# Mutating a nanobody against a putative quinol monooxygenase

The target is a putative quinol monooxygenase from Alphaproteobacteria.

Target sequence: MVSLMAIIRCKPGSVETVLGALLAVGDYVKAHEAGTLDYVVIRSTDDPSILITQERFADAAAMTAHNDGDGSKAFFSATIGLLGEVTVHVGDVVNAVSAKR

Starting nanobody, numbered sequentially along the chain: QVQLVESGGGLVQAGDSLRLSCAASGRTVSSITMAWFRQAPGKEREFVAAISGIGGTTYYADSVRGRFTISKDNAKNTVNLRMNSLKSEDTAIYYCAATDKFSIKKVRRPDFYDYWGQGTQVTVSS

Modelled complex:
Amino acid sequence: MVSLMAIIRCKPGSVETVLGALLAVGDYVKAHEAGTLDYVVIRSTDDPSILITQERFADAAAMTAHNDGDGSKAFFSATIGLLGEVTVHVGDVVNAVSAKR
Amino acid sequence: QVQLVESGGGLVQAGDSLRLSCAASGRTVSSITMAWFRQAPGKEREFVAAISGIGGTTYYADSVRGRFTISKDNAKNTVNLRMNSLKSEDTAIYYCAATDKFSIKKVRRPDFYDYWGQGTQVTVSS
Repeated sequence: MVSLMAIIRCKPGSVETVLGALLAVGDYVKAHEAGTLDYVVIRSTDDPSILITQERFADAAAMTAHNDGDGSKAFFSATIGLLGEVTVHVGDVVNAVSAKR
Repeated sequence: QVQLVESGGGLVQAGDSLRLSCAASGRTVSSITMAWFRQAPGKEREFVAAISGIGGTTYYADSVRGRFTISKDNAKNTVNLRMNSLKSEDTAIYYCAATDKFSIKKVRRPDFYDYWGQGTQVTVSS
């Protein structure tokens, strides 16, 4: 399994529009991307201009399909001029622990 | 650890075409920003073209727009620069560069890029 984290700095006044565009990617993932296992959108509490995604893919091919896919393309089209710097980190899942309920 | 290896340089005549490739390891080209820069003797390193791995947005220097095409090959994990209608002014060492960052504002700046190849020579004779 491959994990991707994106840290997205939004330009002043654009965070809600960018957030809406990220949620639309989530809708696309749900409808079209069986290989995207998790897609979590996070609003930073420390800096309201920062949005974060935490994403998990079945494998590298699934990540590439997401990154080259229509959901990702639509995101960057909808957010032209609204983003500052975006930093992306990719890694393999070494360990995952969840509390049982 | 990202490693970049350029290939495809050589000596050509003005008007010819040439294709450069940059093989990446340690990252997938679909998750990074990659660019080509060039440096002629006695000149500063200048931006040629870039491609964003996510979304596939391309950027070109004005001097090469319409003649050069940057593209990626996910299967080979390479970024390619097809250079058409080559001129003597295109003679330079061409460097591949990469970063984990995405920025419209900074994509043309050499200090935006964290990883660099060793370069490949392109010589265009008249």

All structures here were computed, and every verdict on binding reflects a prediction about the interface rather than a measurement.

## Step 1: T28A/K106W

In the nanobody, T28 of CDR1 rested against target M63, while K106 of CDR3 grazed target E85. The pair was predicted to destabilize the complex, and the variant could not be placed reliably. Shortening one side chain or losing the other's charge could have been responsible.

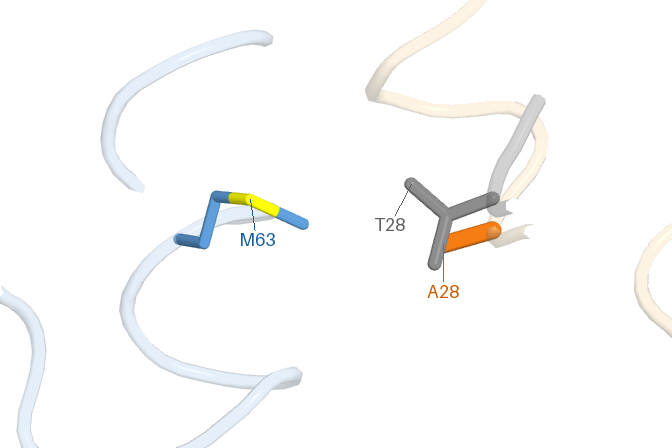
T28A beside target M63, with the old side chain gray, the new one orange and target residues blue. The close-ups each come from a single predicted structure, whose polar contacts are dashed; a bond that most other predictions lack is treated as absent in the text.

## Step 2: K101F

CDR3's K101 lay against target E85. Phenylalanine gave a predicted loss, with no dependable pose. An aromatic ring is probably a poorer neighbor for glutamate than a flexible, positive lysine.

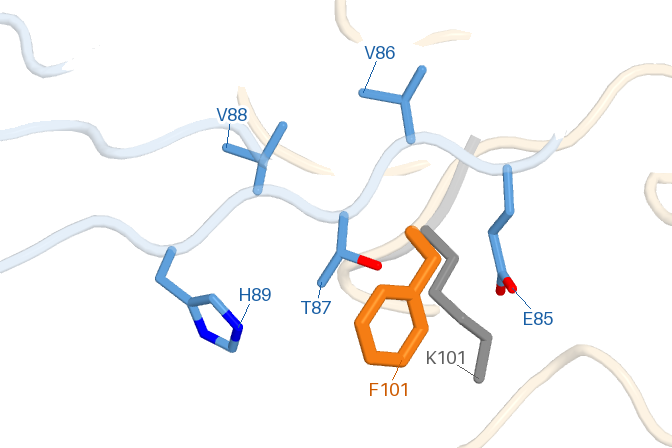
K101F overlaid on the earlier pose, near target E85 through H89.

## Step 3: K106F

This mutation changed only the lysine that brushed target E85. The predicted effect was negative and the binding geometry uncertain. Even that light contact may have supplied useful charge attraction, which neither phenylalanine nor tryptophan could offer.

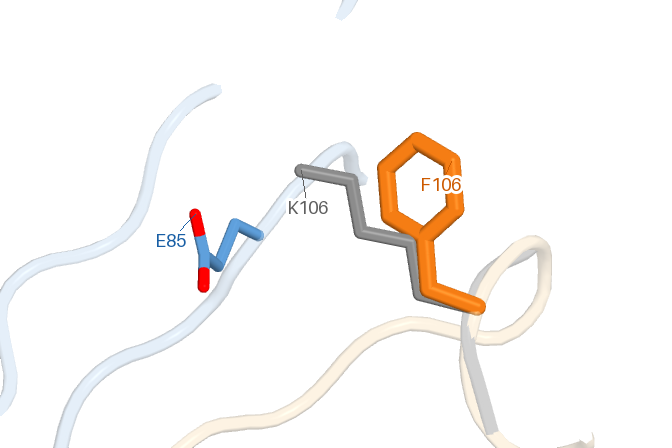
K106F overlaid on the earlier pose, beside target E85.

## Step 4: G55Y

G55 in CDR2 formed a backbone-to-backbone hydrogen bond with target N67. Tyrosine ranked far worse, and no convincing complex emerged. The close approach to the target's helical region may depend on glycine's small size or unusual backbone freedom.

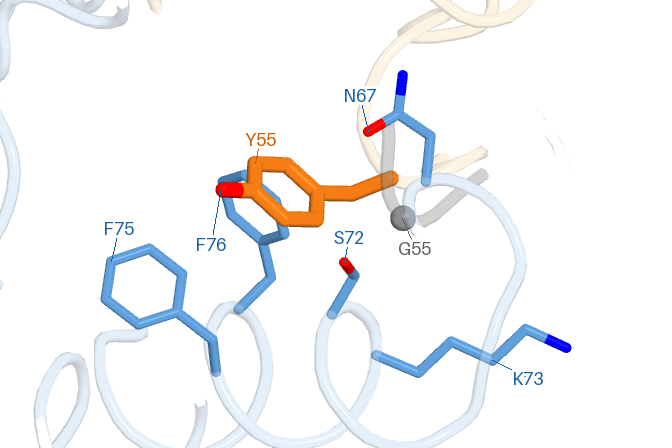
G55Y overlaid on the earlier pose, near target N67, S72, K73, F75 and F76.

## Step 5: S31G

S31 in CDR1 made only faint contact with target M63, N67, V88 and V90. By the model, the glycine variant was less likely to bind, and its placement was unclear. Serine may have filled a small space or steadied the loop.

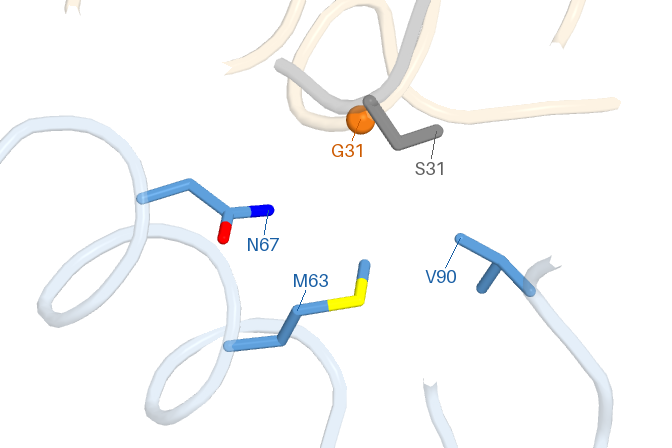
S31G with target M63, N67 and V90.

## Step 6: K101N

Here the lysine alongside target E85 became asparagine. The variant ranked worse and lacked a trustworthy pose. Since polar and aromatic replacements both lost ground, lysine's charge or reach probably mattered.

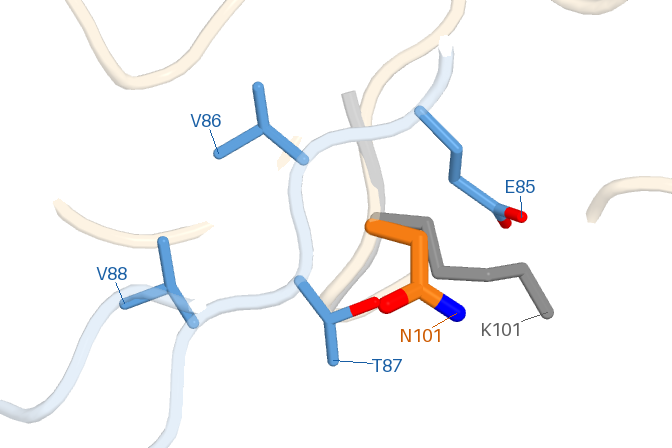
K101N overlaid on the earlier pose, near target E85 through V88.

## Step 7: S30D

CDR1's S30 sat against target T64 and hydrogen-bonded to it, while its backbone bonded to target N67. Aspartate brought a large predicted loss, leaving the pose unresolved. It probably fitted serine's niche poorly, and unlike a hydroxyl, its carboxylate cannot donate a hydrogen bond.

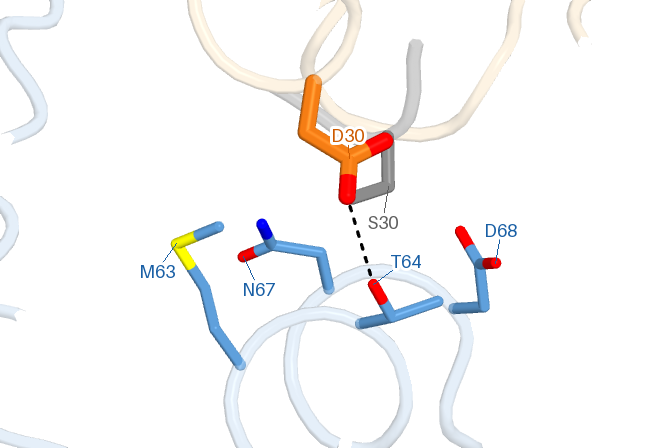
S30D with target M63, T64, N67 and D68.

## Step 8: S31D

Aspartate replaced the serine that skimmed target M63, N67, V88 and V90. This was predicted to destabilize the complex, and no clear arrangement was found. With glycine also disfavored, this mostly nonpolar spot seemed to suit a small, neutral side chain.

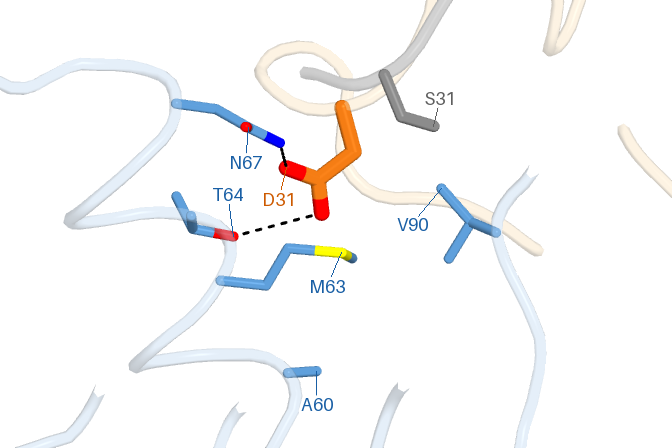
S31D with target A60, M63, T64, N67 and V90.

## Step 9: F102Y

F102 in CDR3 leaned on target V86 and V88 and shared a backbone hydrogen bond with V86. Tyrosine ranked about the same, so the working design stayed unchanged. Y102 kept both the bond and the packing at target V86, but touched target F76 in place of V88, apparently an even trade.

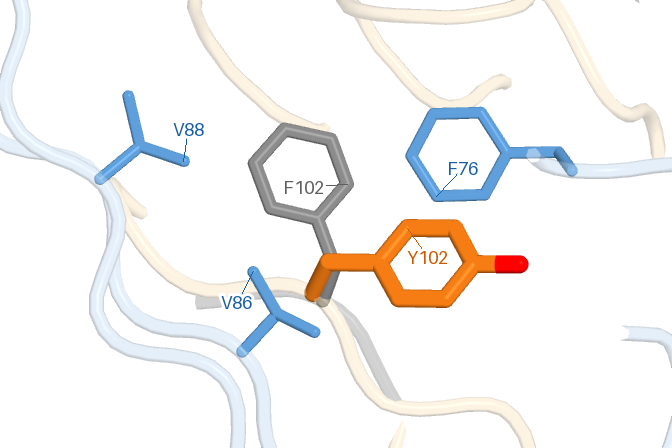
F102Y with target F76, V86 and V88.

## Step 10: T28V/S30A

These mutations removed hydroxyls from T28, which touched target M63, and S30, which bonded to target T64. The predicted effect was strongly negative, with no reliable pose. Losing the bond to T64 is a plausible cause, though neither mutation was tested alone.

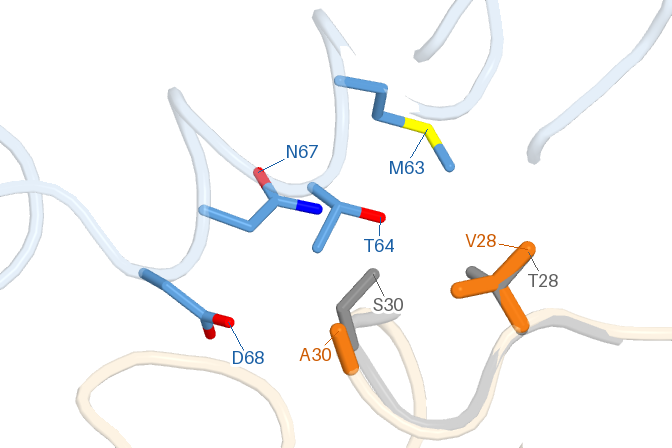
T28V/S30A overlaid on the earlier pose, near target M63, T64, N67 and D68.

## Step 11: S30T

Threonine retained the hydroxyl that S30 offered target T64 and added a methyl group. It ranked worse, though less severely than aspartate, and could not be positioned with confidence. The site probably needed serine's compact shape as well as its hydroxyl.

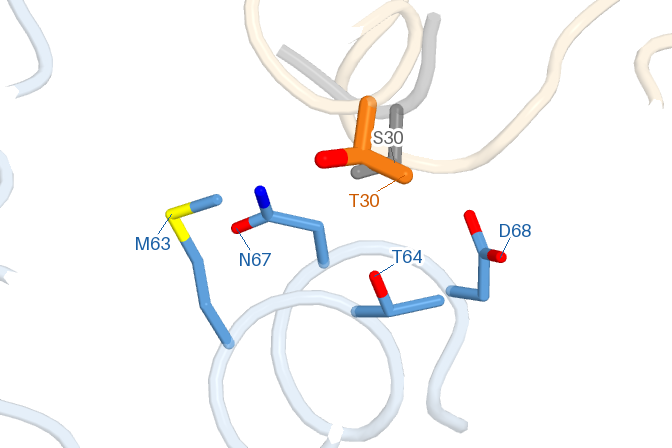
S30T with target M63, T64, N67 and D68.

## Step 12: F102P/K105Y

F102 met target V86 and V88, whereas K105, also in CDR3, had no persistent target contact. The pair was less likely to bind, by the model, and its pose was uncertain. Proline lacks both an aromatic ring and a backbone NH, so it may have disrupted pairing with target V86, but K105Y could also have contributed.

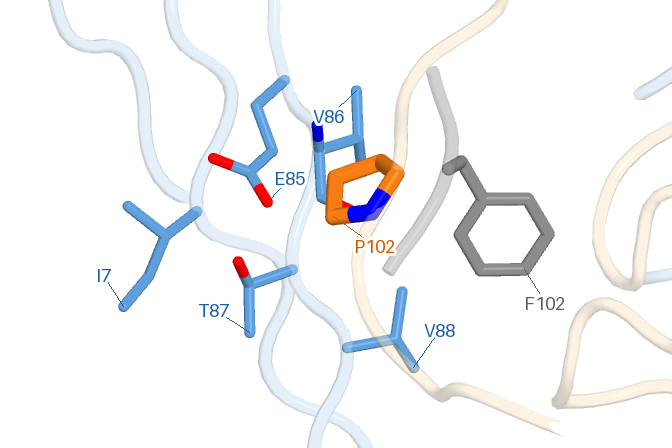
F102P overlaid on the earlier pose, near target I7 and E85 through V88.

## Step 13: S30Y

Tyrosine took the place of the serine nestled against target T64 and N67. It was predicted to destabilize the complex greatly, and no credible pose remained. Its hydroxyl sits beyond a bulky ring, probably too far out to reproduce serine's bond.

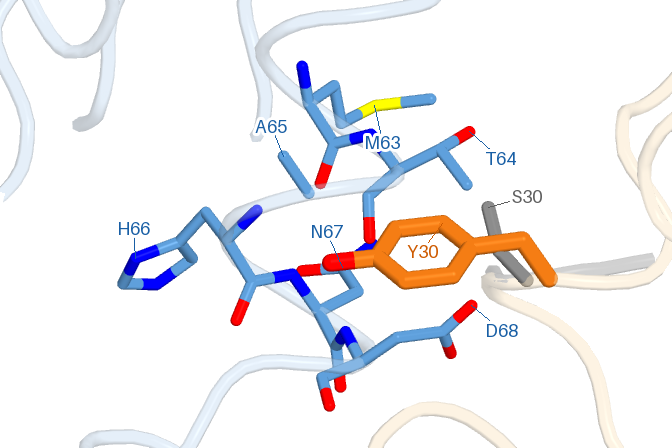
S30Y with target M63 through D68.

## Step 14: T28R

T28, the neighbor of target M63, became arginine. The result was a predicted gain, and this variant became the working design. R28 kept the M63 contact and also reached target A60. No salt bridge appeared, so the benefit probably came from its long side chain lying along the surface.

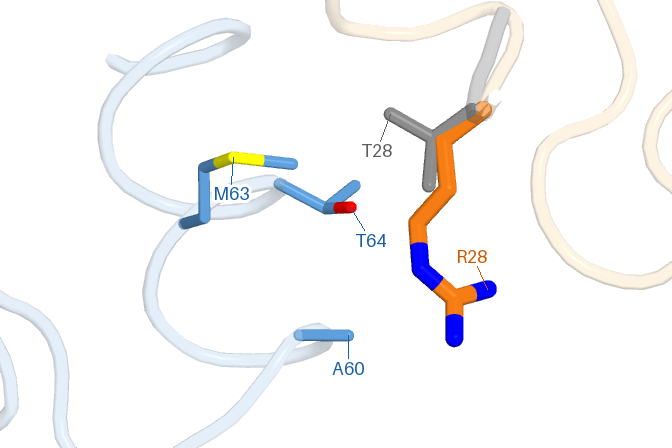
T28R with target A60, M63 and T64.

## Step 15: D100N

D100 in CDR3 paired with target V88 through a backbone hydrogen bond. Asparagine ranked far better and joined T28R in the working design.

N100 preserved that pairing and added a side-chain hydrogen bond to the backbone of target V88. The likely reason is that an amide can donate to a backbone carbonyl, whereas aspartate's carboxylate cannot. Nearby, nanobody F102 exchanged its contact with target V88 for F76, and nanobody S103 settled against target E85.

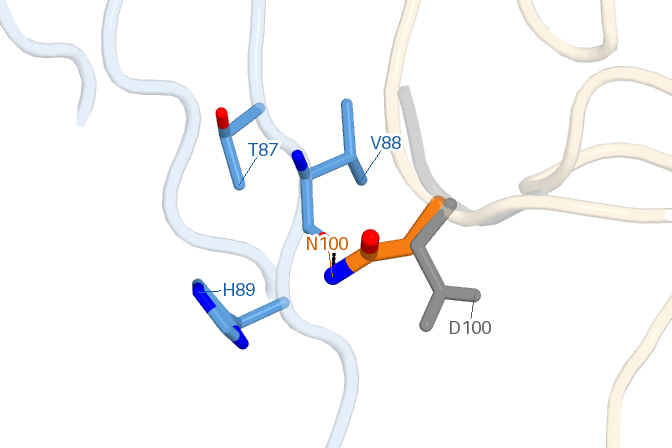
D100N with target T87, V88 and H89.

## Step 16: G55S

Serine added a small side chain at G55, whose backbone bonded to target N67. The predicted loss was large, and the working design kept glycine.

S55 touched target F76, but the N67 bond disappeared. Nanobody I54 also lost its packing with target N67, and nanobody F102 and S103 lost theirs with target F76 and E85, respectively. Together with G55Y, this suggested that even a small side chain upset the fit here.

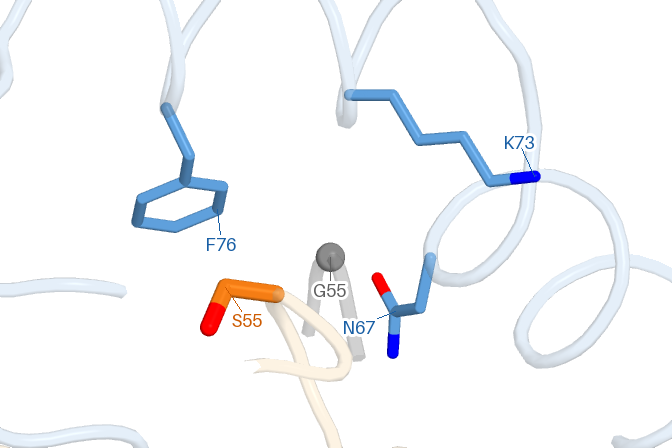
G55S with target N67, K73 and F76.

## Step 17: M34I/F102W

M34 in CDR1 had no lasting target contact, while F102 touched target F76 and bonded to the backbone of target V86. The pair was predicted to stabilize the complex and was carried forward.

I34 likewise stayed off the target. W102 kept the backbone bond but lost the F76 contact. Elsewhere, nanobody R27 gained a hydrogen bond to the backbone of target V88 and packing against target V90. The loops may have shifted, but the contacts did not reveal which mutation helped.

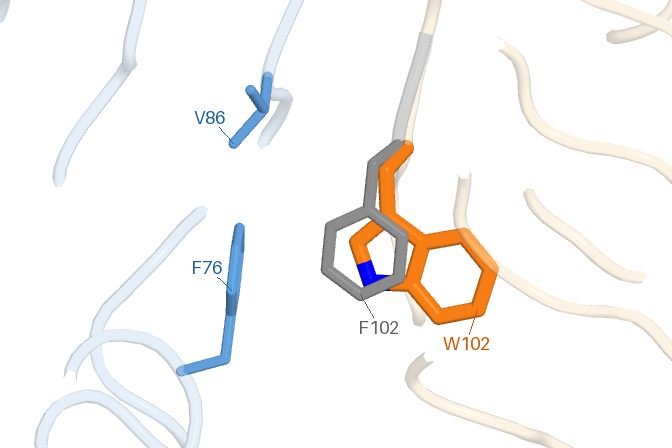
F102W with target F76 and V86.

## The resulting design

The best design carried T28R/M34I/D100N/F102W. It ranked far better than the start, with a confidently predicted interface.

Final sequence: QVQLVESGGGLVQAGDSLRLSCAASGRRVSSITIAWFRQAPGKEREFVAAISGIGGTTYYADSVRGRFTISKDNAKNTVNLRMNSLKSEDTAIYYCAATNKWSIKKVRRPDFYDYWGQGTQVTVSS

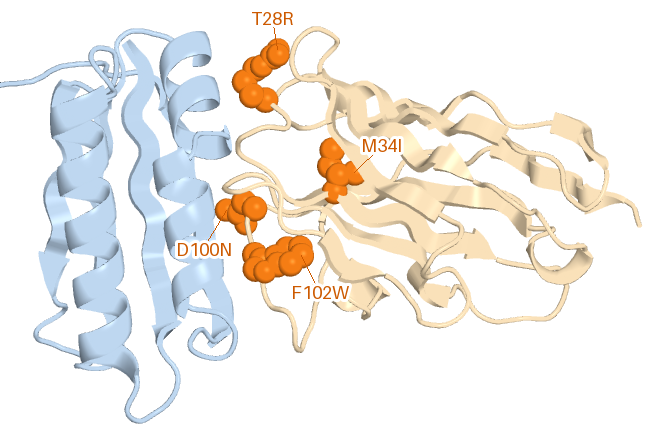
The final complex, with the target pale blue, the nanobody pale orange and side chains that differ from the start as orange spheres.

## What this target wants from a binder

Along the target's strand, the predictions favored backbone pairing of nanobody positions 100 and 102 with target V88 and V86, reinforced by the amide of N100. Aromatic residues were accommodated at 102, though tryptophan's own contribution remained unknown. They also favored keeping the nanobody's lysines near target E85: in the final model, K101 lay against E85 and T87, and K106 formed a salt bridge with E85.

On the helical side, the predictions favored a long arginine at nanobody position 28 beside target M63, small serines at 30 and 31, and glycine at 55 against target N67.

Other nanobody contacts were never probed by mutation. I54 packed against target L4, N67, F76 and V88, and R27 reached target V88 and V90. Framework residues K72 and N74 held target D68 through a salt bridge and a hydrogen bond, respectively.

The predictions argued against adding a side chain at nanobody position 55, replacing either serine, removing the positive charges at 101 and 106, or keeping aspartate at 100. Proline at 102 was also suspect, although it was only tested in combination.